The target is a protein containing a pyridoxamine 5'-phosphate oxidase N-terminal domain. The site is mainly a helix, carrying both charged and small nonpolar side chains, and the proline-rich loop that follows it.

Target sequence: MPAGHRDTQGWPLSPEIEKFLAADGQGILTTLRPDGTLHSVPVSFTWDSEARLARVMTVGMSKKARNLVQAPGGRVSLCQRDNISSWVTLEGTGTVHDDAERLADGSRRYSERYGKDWLNPPNPVVIEIAVDRVMSRNV

The binder is an antibody Fv, which starts as: VH: QVQLVQSGAEVKKPGASVKVSCKASGYKFTGAIMHWVRQAPGQGLEWMGRIFAIDGFTKYAPRLQDRVTMTRDTSTSTVYMELSSLRSEDTAVYYCARESDFNDEYWGQGTTVTVSS VL: DVVMTQSPLSLPVTLGQPASISCKSSQSLESDEGYNDLNWFQQRPGQSPRRLIYWGSYRDSGVPDRFSGSGSGTDFTLKISRVEAEDVGVYYCMQRQHYPYTFGQGTRLEIK

Modelled complex:
């Protein structure tokens, strides 16, 4: 492994990282189960550079949402990779919300990134990740 | 409680434009997505497009995309649909319909637009 | 465009008897979350449409439990367990999984 290669990013994020996070792609979201074990699943998400927020639109009964409800403000990791060697990881504190304005805002951002709408499933929620650490490679 | 009140019937000539309004009340206007759907006489339903009330971000049905414009005014809680270059086949009842994040959907009363020479 | 095909197009029913309407889509309506974004609407004579069922099987607020939706993928069904006089109207399925959103052609329910 190359020694001295820096992965941790400062603020503001580079234009290349912002472009990577804005392009079509999914991330792997890792949350902590109540028993302390890890849960990792692929998710669609959006990146709000101004607010330093990542958003995941999902349903309240999903395991990723329930993990955060049961441990409010828990740490999460969200890693997007391409199919080669590039990746970006967003780390931060996750919270779950179901109010109409946050759901509408999250849905609007989803439509912009993915070119299709995320429309009200049963028991809709948005996971908000207040990102405080960003790591990347080959971006 | 939730109420969508549309503007009145319109009679237009081919080539003109029409702008239909849909005034919302009884909910947080910016928390909703508004759809427009039309129904020609004796026909089924056709989705025309939708607008996010929070910032006005639109998406239109492809076959109407060059003639339809949707806007909103948050100060009056009103959404507008404008259809230009009207043809006789645009004769229809035009509905606004609110999509909610809480398992509810509401429709306006409909606005009849008649296009005739 | 996703084509939504309903059958039957005309459905005469005796009061108190069950009714069943089929809706088939030309593409799968299953979302990334595993739900099917298939909706059912009722339009009573002279009225605006009203959503009865969303996401395949969930009843909207205030919809009687005699209405139920089922199915997945491309094949969906709306059932009315005991038809009442107020159920007269046209029923539409609608998909929201694929752009542009599309409706079925409608099924006219009448009391014979």
């Amino acid at each position: 492994m190359p020694a001295g290669h820096r992965d941790t990013q400062g603020w503001p994020l580079s234009p290349e990282i912002e472009k990577f996070l804005a392009a079509d792609g999914q991330g792997i979201l890792t949350t902590l189960r109540p028993d302390g074990t890890l849960h990792s699943v692929p998710v669609s998400f959006t990146w709000d550079s101004e607010a330093r927020l990542a958003r995941v639109m999902t349903v309240g009964m999903s395991k990723k949402a329930r993990n955060l409800v049961q441990a409010p403000g828990g740490r999460v990791s969200l890693c997007q990779r391409d199919n080669i060697s590039s990746w970006v990881t967003l780390e931060g504190t996750g919270t779950v919300h179901d109010d109409a304005e946050r759901l509408a805002d999250g849905s609007r951002r989803y439509s912009e990134r993915y070119g299709k709408d995320w429309l009200n499933p049963p028991n809709p929620v948005v996971i908000e990740i207040a990102v405080d650490r960003v790591m990347s490679r080959n971006v | 409680q939730v109420q969508l009140v549309q503007s009145g019937a319109e009679v237009k000539k081919p080539g003109a434009s029409v702008k239909v309004s849909c005034k919302a009340s009884g909910y947080k206007f910016t928390g909703a997505i508004m759809h427009w759907v039309r129904q020609a006489p004796g026909q089924g339903l056709e989705w025309m497009g939708r607008i996010f009330a929070i910032d006005g971000f639109t998406k239109y049905a492809p076959r109407l995309q060059d003639r339809v414009t949707m806007t909103r005014d948050t100060s009056t809680s009103t959404v507008y649909m404008e259809l230009s270059s009207l043809r006789s086949e645009d004769t229809a009842v035009y509905y606004c319909a609110r999509e909610s994040d809480f398992n509810d959907e509401y429709w306006g009363q409909g606005t009849t637009v008649t296009v005739s020479s | 465009d996703v084509v939504m095909t309903q059958s039957p197009l005309s459905l005469p029913v005796t009061l108190g008897q069950p009714a069943s309407i089929s809706c088939k889509s030309s593409q799968s309506l299953e979302s990334d979350e595993g739900y099917n974004d298939l909706n059912w609407f009722q339009q009573r004579p002279g009225q605006s449409p009203r959503r009865l069922i969303y996401w395949g099987s969930y009843r909207d607020s205030g919809v009687p439990d005699r209405f139920s939706g089922s199915g997945s993928g491309t094949d969906f069904t709306l059932k009315i367990s005991r038809v009442e006089a107020e159920d007269v109207g046209v029923y539409y399925c609608m998909q929201r999984q694929h752009y542009p959103y599309t409706f079925g052609q409608g099924t006219r329910l009448e009391i014979k």

Binder residues are prefixed H: or L: for the heavy or light chain and numbered sequentially along each, while unprefixed residues belong to the target. All structures and binding effects here are model predictions, so experiments could show something different. Each variant is built on the best design so far, which I call the template.

The first edit is H:Glu99 to Arg in CDR-H3, where the glutamate rests against Leu119. It is predicted to weaken binding. The arginine cannot be placed reliably, so contacts offer no explanation, though a longer side chain of opposite charge may fit poorly here.

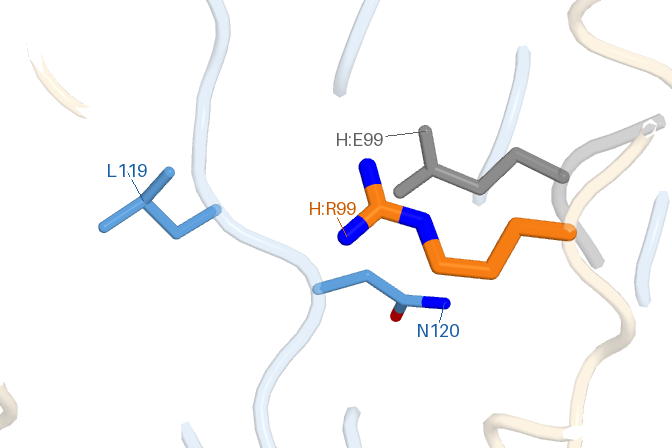
H:Glu99 to Arg near Leu119 and Asn120, with the old side chain gray, the new one orange and target residues blue. The close-ups each come from a single predicted structure, whose polar contacts are dashed; the text follows the consensus of the predictions, so the two can differ.

Also in CDR-H3, H:Asp101 to Val replaces an acid lying against Ala100. Modelled binding strength is higher than for the template, so the edit is carried forward. Valine reaches both Ala100 and Leu103, and this nonpolar patch probably suits a hydrocarbon better than a carboxylate that needs water. Elsewhere, L:Tyr99 meets Lys116, while H:Lys59 loses its hydrogen bond to the Gly115 backbone.

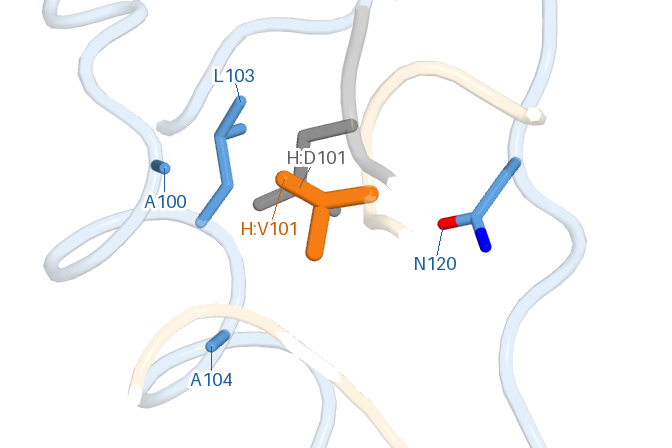
H:Asp101 to Val, with Ala100, Leu103, Ala104 and Asn120.

H:Arg50 to Lys alters the CDR-H2 residue that forms a salt bridge with Asp117. Set against the template, this variant has far inferior predicted binding. No dependable pose emerges. Lysine keeps the charge, which suggests that arginine's reach or its flat, hydrogen-bonding guanidinium group matters too.

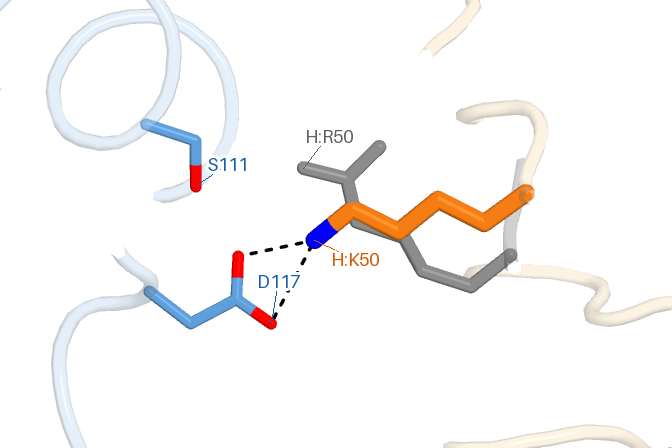
H:Arg50 to Lys, with Ser111 and Asp117.

With H:Phe57 to Ile, a branched side chain replaces a CDR-H2 ring lying across Arg108, Ser111 and Glu112. The Fv is now expected to bind much less readily. The new geometry is uncertain, but isoleucine plausibly cannot cover the same breadth of helix.

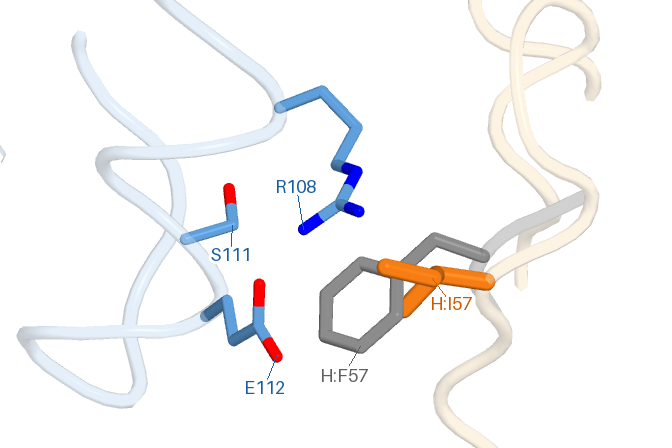
H:Phe57 to Ile, overlaid on the template's pose, with Arg108, Ser111 and Glu112.

H:Phe52 to Ile makes the same swap at a nearby ring, which touches Ser107, Arg108 and Ser111. The computed hold on the target is much looser. There is no trustworthy pose to inspect, though the two small serines may offer a shallow surface that suits a flat ring.

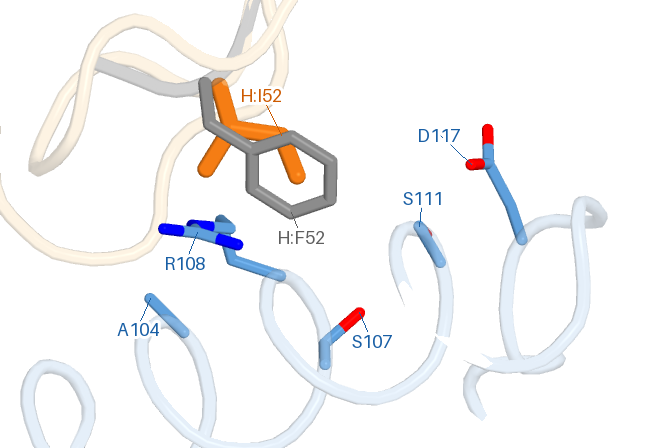
H:Phe52 to Ile, overlaid on the template's pose, with Ser107, Arg108 and Ser111 among the residues drawn.

H:Asp55 in CDR-H2 sits against Arg108 and pairs with its charge. Editing H:Asp55 to Gln greatly weakens predicted binding. Where the glutamine settles is unclear. A neutral amide cannot form the salt bridge, although the added length could also contribute.

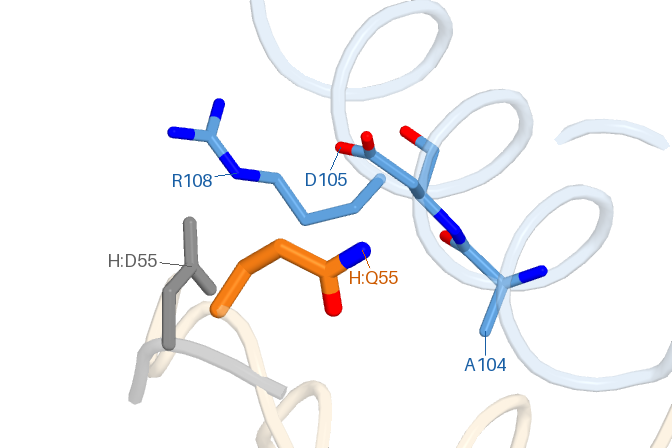
H:Asp55 to Gln, overlaid on the template's pose, with Ala104, Asp105 and Arg108.

H:Gly31 to Thr adds a side chain in CDR-H1, where glycine only grazes Ala100 and Ala104. Predicted binding strength rises above the template's, and this variant takes its place. Threonine contacts Ala100 and Glu101, probably filling spare room beside the helix. H:Phe102 also gains contact with Leu103 and Pro124, as does L:Tyr35 with Leu119, while the H:Thr30 hydrogen bond to Glu101 disappears.

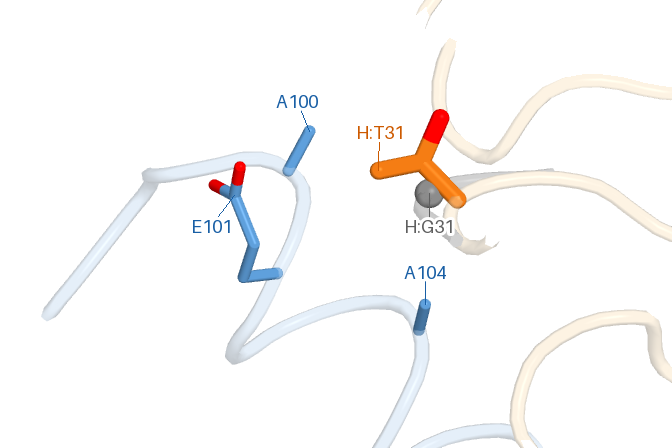
H:Gly31 to Thr, with Ala100, Glu101 and Ala104.

H:Asp55 to Asn gives the partner of Arg108 an amide of nearly the same size. Compared with the template, its modelled binding is far inferior. The pose is unresolved, but since asparagine adds no length, the missing negative charge is the likeliest explanation for both amide variants.

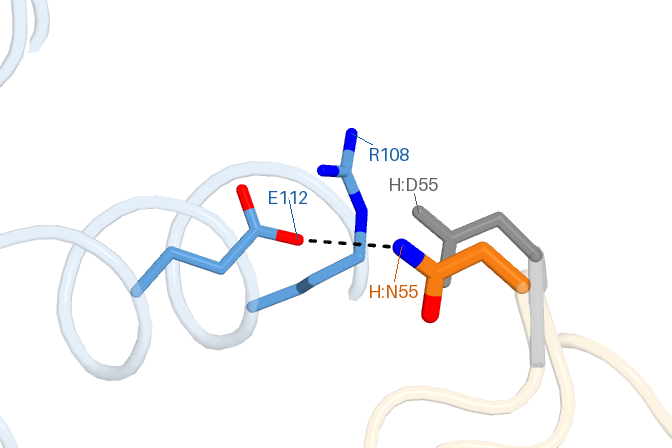
H:Asp55 to Asn, with Arg108 and Glu112.

H:Phe52 to Val puts a compact side chain where the ring meets Ser107, Arg108 and Ser111. The Fv is predicted to bind far less readily. Valine's placement is uncertain, but together with isoleucine it suggests that hydrophobicity alone cannot replace the ring's size and shape.

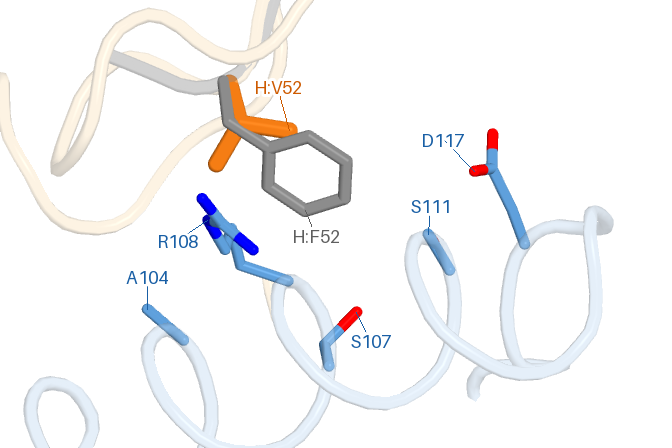
H:Phe52 to Val, overlaid on the template's pose, with target residues including Ser107, Arg108 and Ser111.

In CDR-L1, L:Asp37 to Gly removes a side chain that touches Leu119. The computed hold is much tighter, and this becomes the template. Glycine itself hardly reaches Leu119, but CDR-H3 gains hydrogen bonds: the H:Val101 backbone bonds to Asn120, and H:Asn103 bonds to both the side chain and backbone of that residue. In exchange, H:Glu99 loses a hydrogen bond to Asn120, and packing is lost between L:Tyr35 and Pro122 and between L:Trp55 and Asn120. My reading is that clearing a carboxylate from beside the leucine lets the target loop settle against CDR-H3.

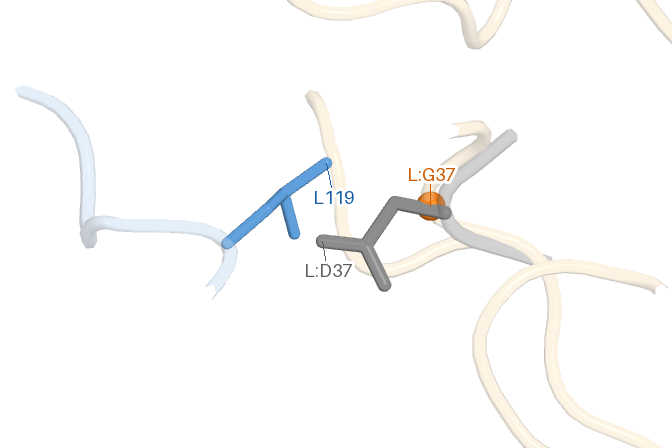
L:Asp37 to Gly, with Leu119.

Nearby, L:Tyr35 to Val replaces a ring that currently leans on Pro121. This leaves predicted binding essentially unchanged, and the template keeps its tyrosine. Valine touches Leu119 instead, and H:Asn103 loses a hydrogen bond to the Pro121 backbone. The new nonpolar contact may roughly offset the losses.

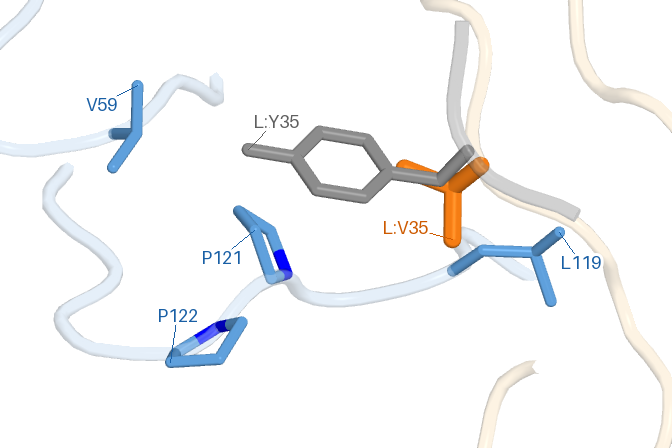
L:Tyr35 to Val, with Val59, Leu119, Pro121 and Pro122.

H:Arg50 to Ser puts a small, neutral residue in place of the one that touches Asp117 and pairs with its charge. Modelled binding strength is far lower than for the template. Serine makes no lasting target contact, and among other shifts, L:Arg96 loses its hydrogen bond to the Asp117 backbone. Taken with the lysine variant, this points to a need for both arginine's charge and its geometry.

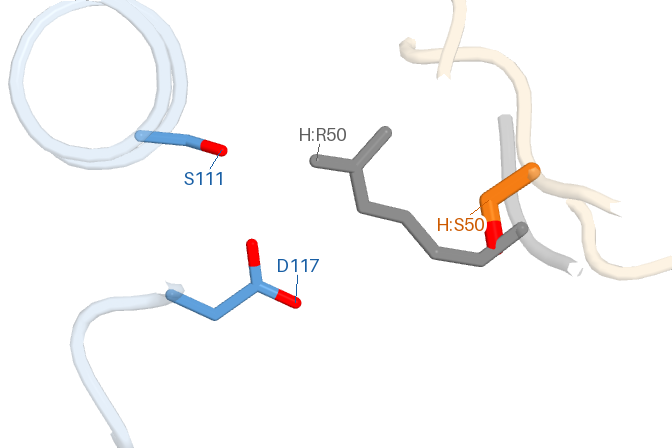
H:Arg50 to Ser, with Ser111 and Asp117.

H:Asp55 to Arg reverses the charge on the binder's side of the Arg108 salt bridge. Against the template, predicted binding comes out far inferior. The new arginine still touches Arg108, but brings two positive charges close together. Repulsion probably accompanies the loss of ion pairing that the amides also suffer.

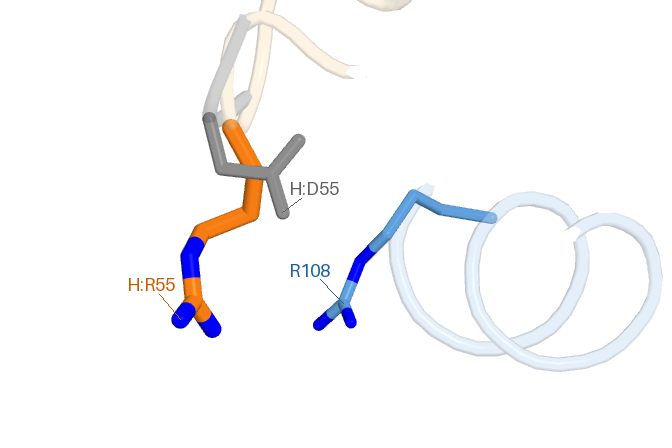
H:Asp55 to Arg, with Arg108.

L:Gly37 to Phe introduces a ring where glycine just brushes Leu119. The Fv is now expected to bind much less readily. Phenylalanine does contact Leu119, and L:Trp55 gains packing along Asn120, Pro121 and Pro122, but H:Asn103 loses hydrogen bonds to Asn120 and the Pro121 backbone. Since glycine outranks both aspartate and phenylalanine, free space for the target loop seems more valuable here than direct contact.

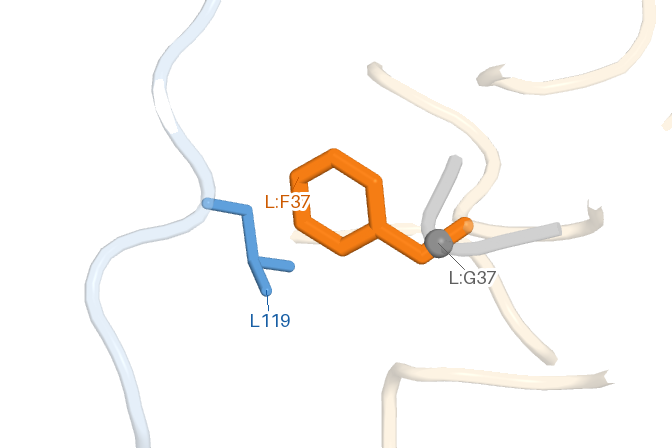
L:Gly37 to Phe, with Leu119.

L:Tyr54 to Met changes a framework residue in marginal contact with Pro122. The modelled hold on the target is looser. Methionine finds no consistent partner on the target. H:Val101 and H:Asn103 each lose a hydrogen bond to Asn120 while H:Glu99 gains one, and H:Phe102 leaves Pro124. The tyrosine may therefore help indirectly, by supporting CDR-H3.

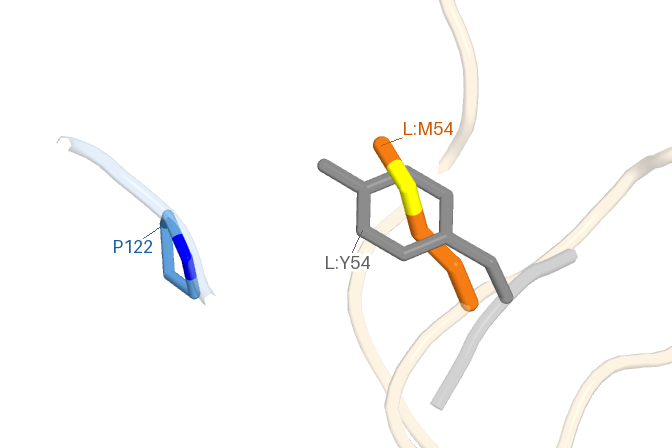
L:Tyr54 to Met, with Pro122.

The best design overall carries H:Gly31 to Thr, H:Asp101 to Val and L:Asp37 to Gly. It is predicted to bind far better than the start, and its interface is modelled with confidence.

Its sequence is: VH: QVQLVQSGAEVKKPGASVKVSCKASGYKFTTAIMHWVRQAPGQGLEWMGRIFAIDGFTKYAPRLQDRVTMTRDTSTSTVYMELSSLRSEDTAVYYCARESVFNDEYWGQGTTVTVSS VL: DVVMTQSPLSLPVTLGQPASISCKSSQSLESDEGYNGLNWFQQRPGQSPRRLIYWGSYRDSGVPDRFSGSGSGTDFTLKISRVEAEDVGVYYCMQRQHYPYTFGQGTRLEIK

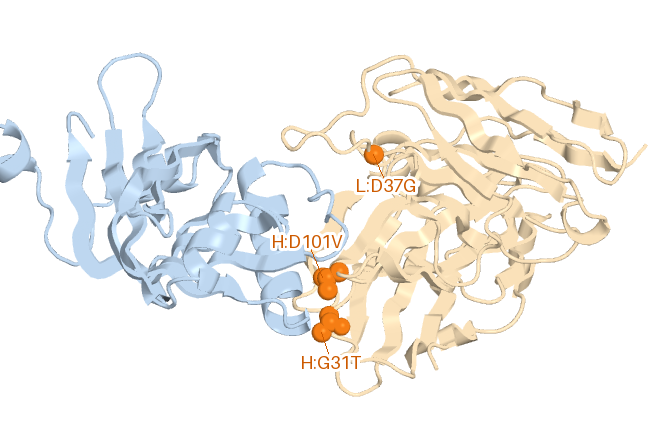
The whole final complex, with the target pale blue, the binder pale orange and side chains that differ from the start as orange spheres.

Along this target's helix, the predictions favor aromatic rings at H:Phe52 and H:Phe57, a negative charge at H:Asp55 facing Arg108, and compact, uncharged side chains at H:Thr31 and H:Val101 around Ala100. Along the loop, they favor H:Arg50 opposite Asp117, room beside Leu119 at L:Gly37, and hydrogen bonds from CDR-H3 to Asn120, possibly supported by L:Tyr54. L:Tyr35 is more forgiving and accepts valine. They argue against replacing either CDR-H2 ring with a branched aliphatic residue, neutralizing or reversing H:Asp55, shortening H:Arg50 even to lysine, or filling the space at L:Gly37 with an acid or a bulky ring.